# Mutating an antibody Fv against YtxJ

The target is the bacillithiol system redox-active protein YtxJ from Membranihabitans.

Target sequence: MKNIKELQSTEDLDLLIERSKEKPQIIFKHSTSCSISAFVKNRVYKQLKSDSQDLDFNYLDLIQYRNISNLIADRFQVIHESPQIIVVSKGQSIYNASHLDISMDALPVVLEKIS

Starting Fv, numbered sequentially along each chain: VH: QVQLQESGAELVRPGASVKLSCKASGYTFTESGMNWVKQRPGQGLEWIGNIDFYYEITNYNQKFKDKATLTVDKSSNTAYIQLSSPTSEDSAVYYCTRVRSTQGYWGQGTTLTVSA VL: DIQLTQSPALMSASPGEKVTMTCSASSSVSNIYWYQQKPRSSPKPWIYLKSNRASGVPARFSGSGSGTSYSLTISSMEAEDAATYYCQQSTLPPPTFGGGTKLELK

The predicted pose of the binder on its target:
Amino acid sequence: MKNIKELQSTEDLDLLIERSKEKPQIIFKHSTSCSISAFVKNRVYKQLKSDSQDLDFNYLDLIQYRNISNLIADRFQVIHESPQIIVVSKGQSIYNASHLDISMDALPVVLEKIS
Amino acid sequence: QVQLQESGAELVRPGASVKLSCKASGYTFTESGMNWVKQRPGQGLEWIGNIDFYYEITNYNQKFKDKATLTVDKSSNTAYIQLSSPTSEDSAVYYCTRVRSTQGYWGQGTTLTVSA
Amino acid sequence: DIQLTQSPALMSASPGEKVTMTCSASSSVSNIYWYQQKPRSSPKPWIYLKSNRASGVPARFSGSGSGTSYSLTISSMEAEDAATYYCQQSTLPPPTFGGGTKLELK
């Protein structure tokens, strides 16, 4: 069973930051009009289905919610890219990757180094 | 147009705490962050940490955790770095830097000299 | 911490020469940023995300690479290109910078 939250408001981001105090939060920015972003999304979601871990995954439609996408860049001080993954712990970005470098295979190593 | 204006050069004695400032203007968002970077002559650049203006959440490079304290004044859009117990190793140029969406911005730098 | 090693530390080039400098990471990184710094000035964003030029950067500059090996190339040196160039990663905390390559006009 996959638990994917959607980021659609500033309140959703506020809650993400609070949850990040207890458990790392994964943000995935997706462009619905971009073929590279669609390819990467399909790969990420396939990896999520096969992963037995209960990851806190947060999806952003960056075309529909561009204000939230910009706010993420500004708050975490990570230059915006499309597509992009950002891992947040304790209100701080601890990892980011963009375009074809995005892979869920990298996350276990990142998460072990933090906890 | 985004501008980051840093405070003027400082000359301090060892041990005398010092606070440097970085005022952001031409950019009206209070929901952003500020990074601080240290540059010693001939030694390149070191990231000190950042602070979020809205939540005031700080993130420090472990190397600077006991040296630097980052704060903000939201009403004036100004970020501060305070250096405790300065030594000659703290003599450097200190930059504030900021990401806004797809662009990075840098202040002009503040030279700190710590001398006896 | 991820170490970035830039080579060479110092180089000279005559106008019109091709210039290549490297940035080597101690482990794989997703993003490399390049900065140009001239004396008594702050670093200026130059190349971001491996290969994209920042606004106002001349077309003679290009970036390439992946994983642990990245490079900055100037196809034809101009006098104004004399500066120190730094690479930076922000894939994993803390963000780290290379030691710089100082490029002088010959």
């Amino acid at each position: 069973m996959k638990n994917i939250k959607e980021l659609q408001s500033t309140e959703d981001l506020d809650l993400l930051i609070e949850r990040s105090k207890e458990k790392p939060q994964i943000i995935f920015k997706h462009s619905t009009s971009c073929s590279i972003s669609a390819f990467v999304k399909n790969r990420v979601y396939k990896q999520l289905k096969s992963d037995s871990q209960d990851l806190d995954f947060n999806y952003l439609d960056l075309i529909q919610y561009r204000n939230i996408s910009n706010l993420i860049a500004d708050r975490f001080q990570v230059i915006h890219e499309s597509p992009q993954i950002i891992v947040v712990s304790k209100g701080q970005s601890i990892y980011n990757a963009s375009h074809l470098d995005i892979s869920m295979d990298a996350l276990p190593v990142v998460l072990e180094k933090i906890s | 147009q985004v501008q980051l204006q840093e405070s003027g050069a400082e000359l301090v004695r060892p041990g005398a705490s010092v606070k440097l400032s970085c005022k952001a203007s031409g950019y009206t968002f209070t929901e952003s962050g500020m990074n601080w970077v240290k540059q010693r002559p001939g030694q390149g650049l070191e990231w000190i940490g950042n602070i979020d203006f809205y939540y005031e959440i700080t993130n420090y490079n472990q190397k600077f955790k006991d040296k630097a304290t980052l704060t903000v004044d939201k009403s004036s859009n100004t970020a501060y770095i305070q250096l405790s117990s300065p030594t000659s190793e703290d003599s450097a140029v200190y930059y504030c830097t900021r990401v806004r969406s797809t662009q990075g911005y840098w202040g002009q730098g503040t030279t700190l000299t710590v001398s006896a | 911490d991820i170490q970035l090693t830039q080579s060479p530390a110092l180089m000279s080039a005559s106008p019109g020469e091709k210039v290549t400098m490297t940035c080597s990471a101690s482990s794989s990184v997703s993003n490399i940023y390049w900065y140009q710094q001239k004396p008594r000035s702050s670093p200026k964003p130059w190349i971001y995300l491996k290969s994209n030029r920042a606004s106002g950067v001349p077309a003679r500059f290009s970036g390439s690479g992946s994983g642990t090996s990245y490079s900055l190339t100037i196809s034809s040196m101009e006098a104004e290109d004399a500066a120190t160039y730094y690479c930076q990663q922000s894939t994993l905390p803390p963000p780290t910078f290379g030691g710089g390559t100082k490029l002088e006009l010959k």

All structures and binding effects described here come from computational prediction, not from measurements at the bench.

## Light Thr91 to Tyr

Light Thr91 to Tyr is predicted to be strongly deleterious, so the starting design remains the reference. This CDR-L3 threonine rests against target Tyr95, whereas the mutant cannot be placed reliably on the target. An aromatic ring probably needs more room than this spot offers.

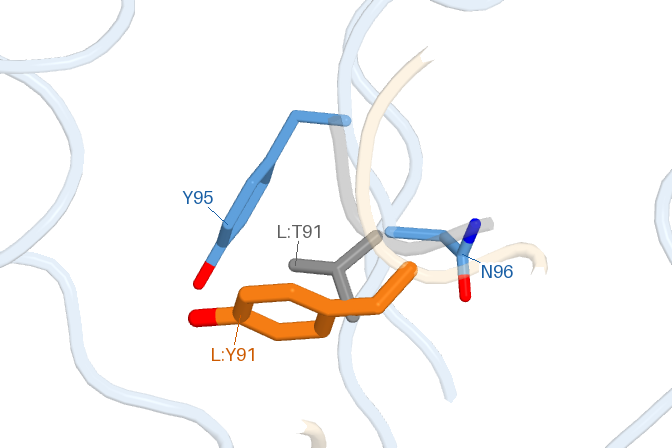
Light Thr91 to Tyr near target Tyr95 and Asn96, with the old side chain gray, the new one orange and target residues blue. Each close-up shows one of several predicted models, with close polar atoms joined by dashes; the discussion ignores those that don't recur across predictions.

## Heavy Gly104 to Thr

Heavy Gly104 to Thr comes out ahead in the prediction and becomes the reference. The glycine, in CDR-H3, has no consistent contact with the target, and threonine only grazes target Ile79. So little contact hardly explains the gain. Threonine allows fewer backbone conformations than glycine, so it may steady the loop.

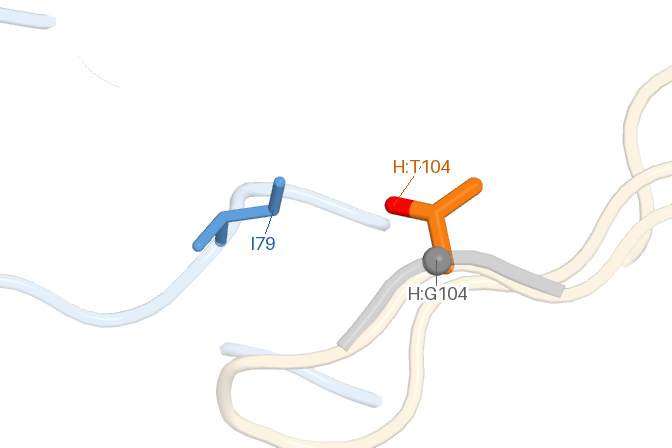
Heavy Gly104 to Thr beside target Ile79.

## Light Lys50 to Arg

Changing light Lys50 to Arg in CDR-L2 is predicted to be deleterious, and lysine stays. Both side chains form a salt bridge with target Asp101, so the contacts leave the difference unexplained. Arginine's broader, flat head may fit less comfortably despite carrying the same charge.

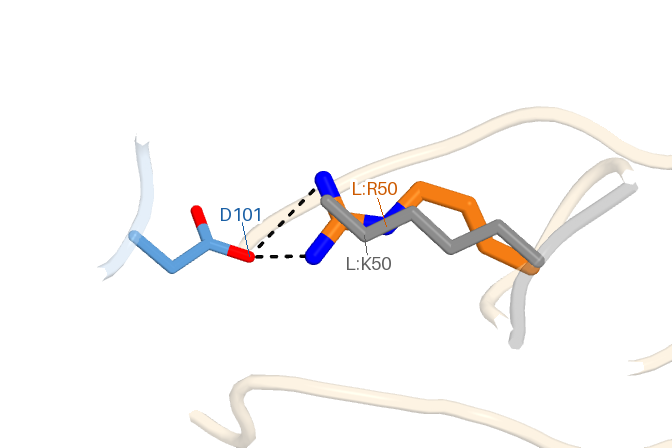
Light Lys50 to Arg with target Asp101.

## Heavy Tyr54 to Phe

With heavy Tyr54 to Phe, the mutant falls behind the reference in the prediction and is dropped. The CDR-H2 tyrosine lies against target Arg75, while phenylalanine hardly reaches it. Only the hydroxyl is removed, which suggests that a polar tip suits this charged patch of the target.

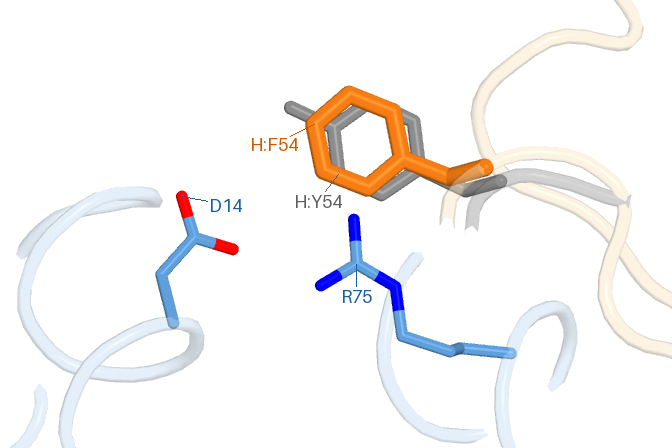
Heavy Tyr54 to Phe near target Asp14 and Arg75.

## Light Thr91 to Tyr, with heavy Thr104 present

Light Thr91 to Tyr, now made on the updated reference, comes out far behind in the prediction again. Here the threonine both touches target Tyr95 and shares a backbone hydrogen bond with target Asn96. The tyrosine mutant has no dependable binding mode, plausibly because closely paired backbones leave little space for a ring. Threonine is kept.

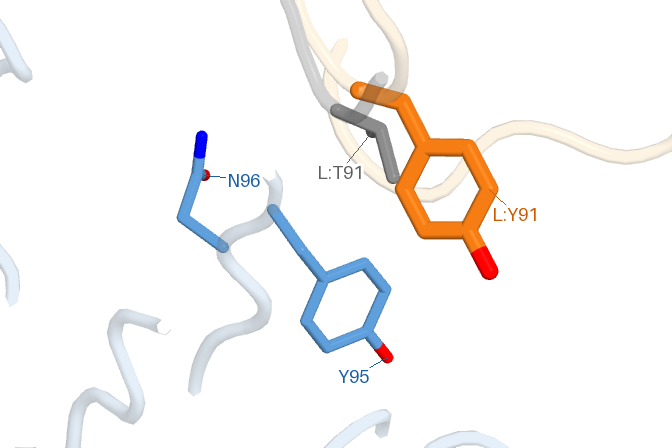
Light Thr91 to Tyr beside target Tyr95 and Asn96.

## Heavy Arg100 to Glu

Heavy Arg100 to Glu, a charge reversal in CDR-H3, is predicted to be highly deleterious and is discarded. Arginine forms a salt bridge with target Asp74 in the reference, and no convincing complex emerges with glutamate. Placing one carboxylate near another would be expected to turn attraction into repulsion.

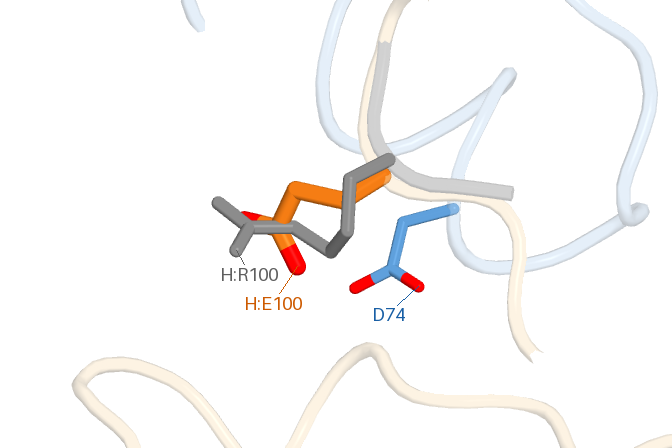
Heavy Arg100 to Glu with target Asp74.

## Heavy Tyr55 to Trp, heavy Val99 to Thr and light Asn31 to Ile

Combining heavy Tyr55 to Trp, heavy Val99 to Thr and light Asn31 to Ile puts the mutant far behind in the prediction, so none is kept. In the reference, heavy Tyr55 hydrogen bonds to target Asp14 and leans on Ile17 and Arg75. Heavy Val99 sits against target Gln77 and Ile79, with its backbone bonded to Gln77, and light Asn31 hydrogen bonds to target Asn96.

The mutant's placement is uncertain. Tryptophan lacks the hydroxyl, threonine brings polarity to a hydrophobic contact, and isoleucine's side chain cannot hydrogen bond, so any of them could be responsible.

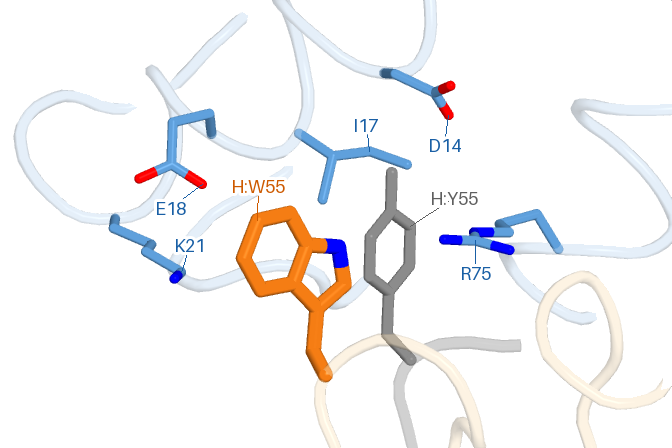
Heavy Tyr55 to Trp among target Asp14, Ile17, Glu18, Lys21 and Arg75.

## Light Ser90 to Leu

The prediction for light Ser90 to Leu is strongly deleterious, leaving the reference unchanged. This CDR-L3 serine makes a hydrogen bond through its backbone to target Asn96, while the mutant finds no reliable docking position. Leucine has the same backbone groups, so the trouble presumably comes from putting a larger, greasy side chain in polar surroundings.

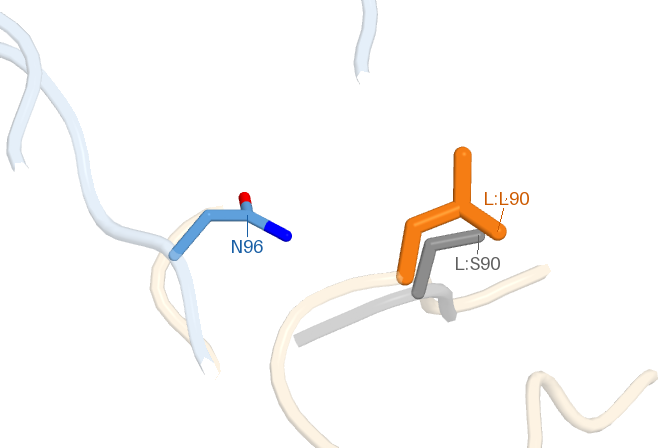
Light Ser90 to Leu near target Asn96, with the mutant overlaid on the reference pose.

## Light Pro93 to Ser

Light Pro93 to Ser is predicted to be beneficial and is carried into the reference. Proline in CDR-L3 simply rests against Ile94, on a target strand. Serine keeps that contact and adds a backbone-to-backbone hydrogen bond with it. Proline has no amide hydrogen and restricts the chain, so replacing it probably frees the loop to pair with the strand.

Elsewhere, heavy Ile57 gains contact with target Gly91, and light Ser30 touches and hydrogen bonds to target Asp101. Heavy Ser101 loses its hydrogen bond to target Asn70.

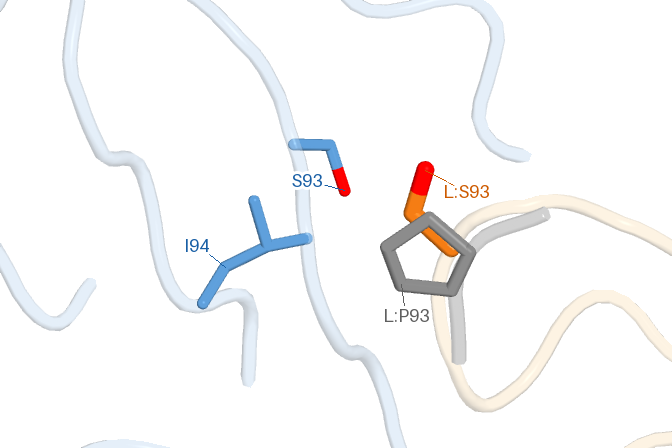
Light Pro93 to Ser alongside target Ser93 and Ile94.

## Heavy Ser101 to Thr

Heavy Ser101 to Thr is predicted to be neutral, and serine stays. With either residue, this CDR-H3 position hydrogen bonds to target Asp74 and to the backbone of target His80. The antibody uses its main chain for these bonds, which likely explains why an extra methyl group matters little.

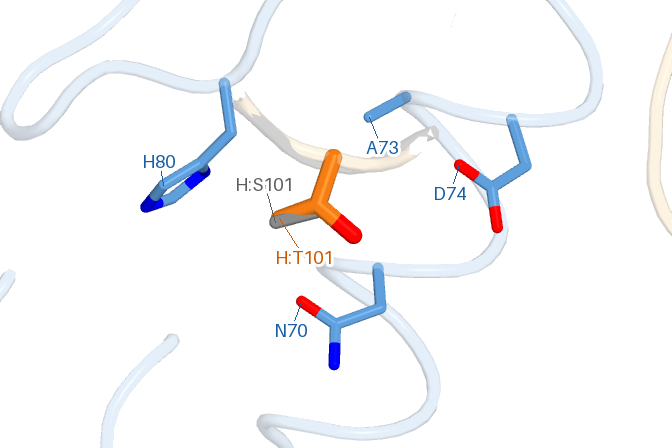
Heavy Ser101 to Thr among target Asn70, Ala73, Asp74 and His80.

## Light Ser90 to Asn

Light Ser90 to Asn comes out about level in the prediction, so the reference does not change. The backbone hydrogen bond to target Asn96 is present before and after. Asparagine is not much smaller than leucine, which suggests that polarity or shape matters more here than size alone.

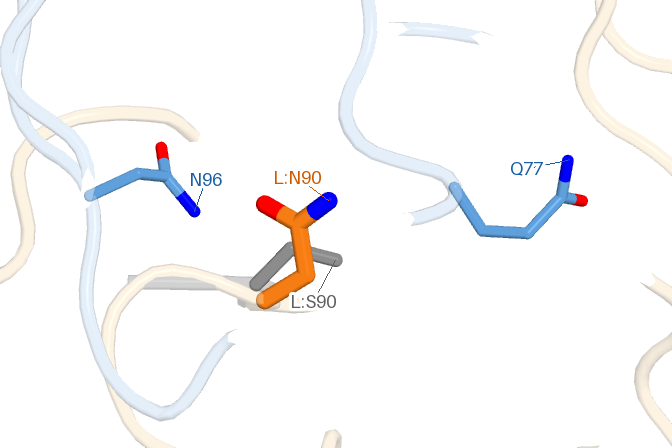
Light Ser90 to Asn with target Gln77 and Asn96.

## Heavy Arg98 to His, heavy Arg100 to Tyr and light Lys50 to His

Together, heavy Arg98 to His, heavy Arg100 to Tyr and light Lys50 to His are predicted to be strongly deleterious and are set aside. In this reference, heavy Arg98 and Arg100 only brush target Gln77 and Asp74, respectively, as do their replacements. Light His50 loses the salt bridge to target Asp101.

The backbone bonds from heavy Thr58 to target Gln92 and from heavy Ser101 to target Asp74 also disappear, although new contacts include a salt bridge between heavy Asp52 and target Arg75. Removing so much positive charge near target aspartates may be costly, but the blame cannot be assigned to one mutation.

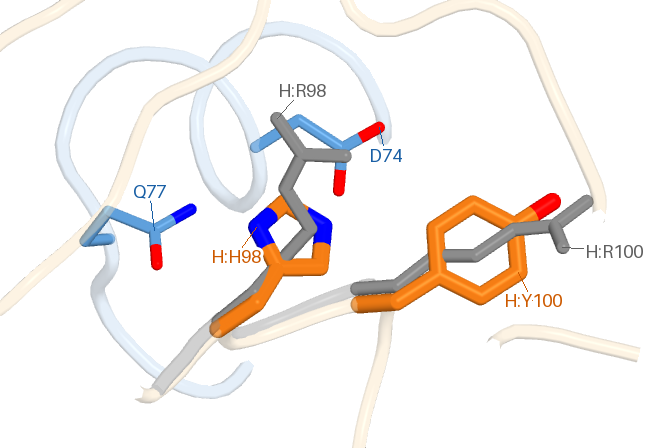
Heavy Arg100 to Tyr and Arg98 to His near target Asp74 and Gln77.

## Heavy Asn35 to Leu, heavy Ile57 to Leu and light Lys50 to Arg

The mutant carrying heavy Asn35 to Leu, heavy Ile57 to Leu and light Lys50 to Arg lands far behind in the prediction and is not retained. Heavy Asn35 hydrogen bonds to target Gln77 and heavy Ile57 touches target Gly91, but neither leucine holds a steady contact. Heavy Thr58 also loses its backbone bond to target Gln92.

Light Arg50 keeps the bridge to target Asp101. It is already unfavorable alone, and the lost heavy chain contacts plausibly add to the cost.

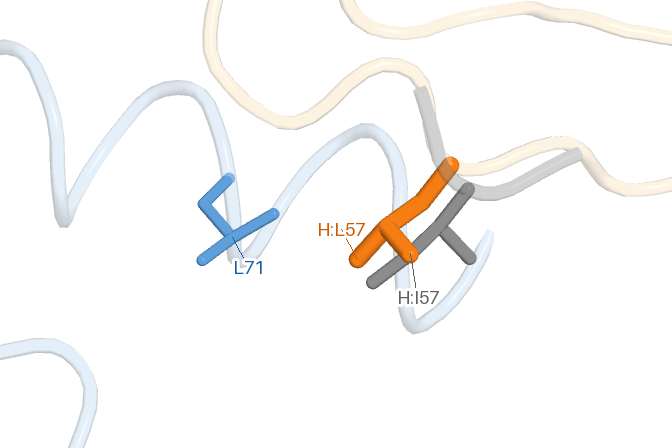
Heavy Ile57 to Leu and target Leu71, with the reference antibody overlaid on the mutant pose.

## Heavy Gly33 to Ser, Tyr54 to Asp and Val99 to Asp

Heavy Gly33 to Ser, Tyr54 to Asp and Val99 to Asp are jointly predicted to be very deleterious, and the reference stands. Before the change, heavy Gly33 pairs its backbone with that of target Asp74, heavy Tyr54 skims target Asp14 and Arg75, and heavy Val99 engages target Gln77 and Ile79.

Afterwards the antibody docks differently, and none of the new residues makes a lasting contact. Added negative charge near target Asp14, a carboxylate beside target Ile79 and crowding at the glycine are all possible causes.

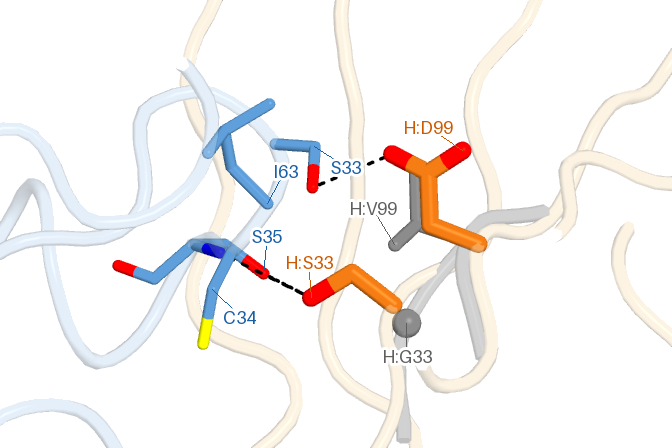
Heavy Val99 to Asp and Gly33 to Ser, with target Ser33, Cys34, Ser35 and Ile63 and the reference antibody overlaid on the mutant pose.

## Heavy Asp52 to Leu, Thr58 to Arg and Thr102 to Ser

The prediction places the combination of heavy Asp52 to Leu, Thr58 to Arg and Thr102 to Ser behind the reference, so it is dropped. Heavy Leu52 trades a marginal contact with target Arg75 for packing against Asp74. Heavy Arg58 loses the backbone bond to target Gln92, and heavy Ser102 loses contact with target His80.

The antibody also shifts. Heavy Trp47 and Asn50 pick up target Gln77 and Asp74, respectively, while heavy Asn35 loses its bond to target Gln77 and heavy Tyr55 leaves target Ile17. The new contacts apparently do not make up for the old ones.

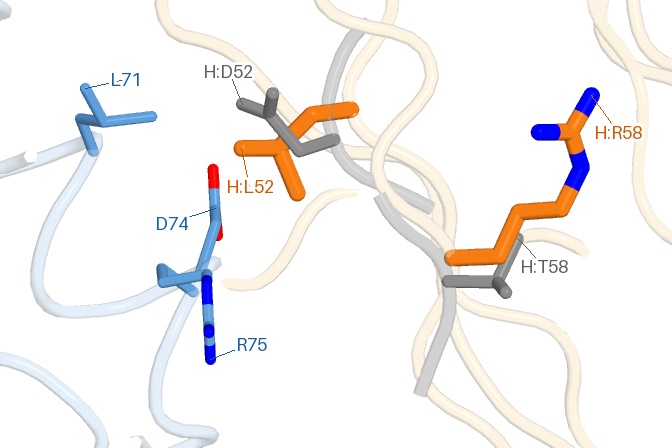
Heavy Asp52 to Leu and Thr58 to Arg, with target Leu71, Asp74 and Arg75 and the reference antibody overlaid on the mutant pose.

## Heavy Tyr54 to Lys

Heavy Tyr54 to Lys is neutral in the prediction, and the reference keeps tyrosine. Where the ring only grazes target Asp14 and Arg75, lysine forms a salt bridge with Asp14 but sits close to the positive Arg75. Attraction and repulsion may roughly cancel. Taken with the phenylalanine mutant, this suggests the ring matters less than a suitable polar tip.

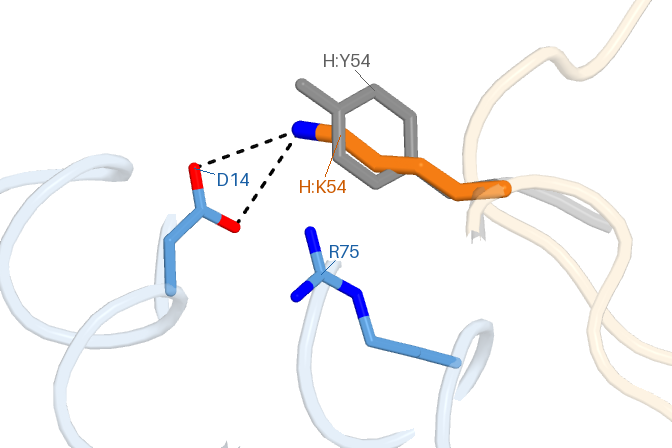
Heavy Tyr54 to Lys beside target Asp14 and Arg75.

## Heavy Glu31 to Tyr, heavy Tyr54 to Lys and light Ser90 to Asn

Heavy Glu31 to Tyr, heavy Tyr54 to Lys and light Ser90 to Asn together come out ahead in the prediction, and all enter the reference. In CDR-H1, Glu31 touches only target Leu71. Tyrosine nestles against target Thr10, Leu13, Leu71 and Arg75, and hydrogen bonds to Asp14 and the backbone of Thr10.

Heavy Lys54 bridges to target Asp14 without the close approach to Arg75, which now pairs with heavy Asp52. Light Asn90 keeps its bond to target Asn96 and adds one to the backbone of Gln77, while heavy Ile57 exchanges packing on target Gly91 for Gln92. Since the lysine and asparagine are each neutral alone, heavy Tyr31 is a plausible contributor, but it is never tested separately and the mutations may depend on one another.

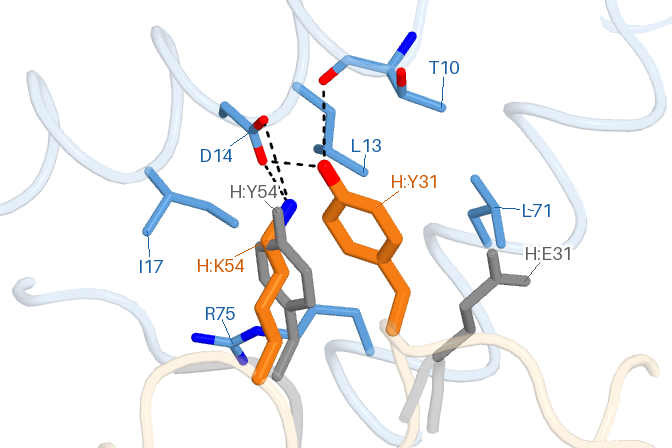
Heavy Glu31 to Tyr and Tyr54 to Lys among target Thr10, Leu13, Asp14, Ile17, Leu71 and Arg75.

## The resulting design and what the predictions favor

The best design carries heavy Glu31 to Tyr, Tyr54 to Lys and Gly104 to Thr, plus light Ser90 to Asn and Pro93 to Ser. It comes out far ahead of the start in the prediction, with a confidently modelled interface.

Final Fv: VH: QVQLQESGAELVRPGASVKLSCKASGYTFTYSGMNWVKQRPGQGLEWIGNIDFKYEITNYNQKFKDKATLTVDKSSNTAYIQLSSPTSEDSAVYYCTRVRSTQTYWGQGTTLTVSA VL: DIQLTQSPALMSASPGEKVTMTCSASSSVSNIYWYQQKPRSSPKPWIYLKSNRASGVPARFSGSGSGTSYSLTISSMEAEDAATYYCQQNTLSPPTFGGGTKLELK

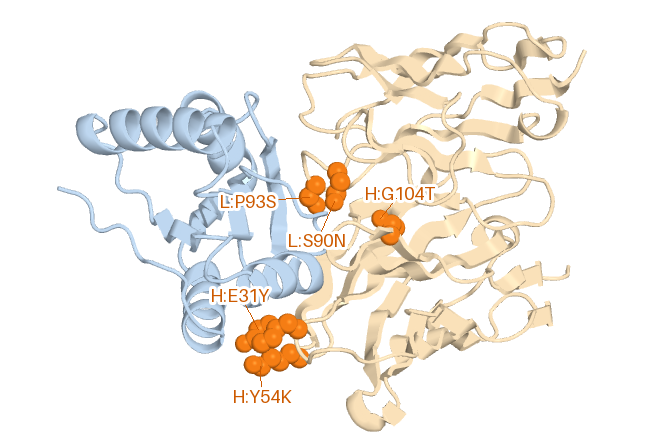
The whole final complex, with the target pale blue, the antibody pale orange and side chains that differ from the start as orange spheres.

Against the target's helices, the predictions favor aromatic packing combined with polar partners. Tyrosines at heavy 31 and 55 cover target Leu13, Ile17 and Leu71 while bonding to Asp14, and heavy Lys54 and Asp52 match the charges of target Asp14 and Arg75.

Along target Asp74 to His80, they favor keeping the small heavy Gly33, the polar heavy Asn35, the hydrophobic heavy Val99 and the backbone bonds of heavy 101, where serine or threonine serves. Threonine is preferred over glycine at heavy 104. Along target Ile94 to Asn96, they favor a CDR-L3 that can pair through its backbone, with a compact polar residue at light 90, threonine at 91 and serine in place of proline at 93. Lysine at light 50 is the preferred partner for target Asp101.

The predictions argue against a bulky ring at light 91, leucine at light 90, arginine at light 50, phenylalanine at heavy 54 and negative charge at heavy 100. They also disfavor combinations that replace several established contacts at once.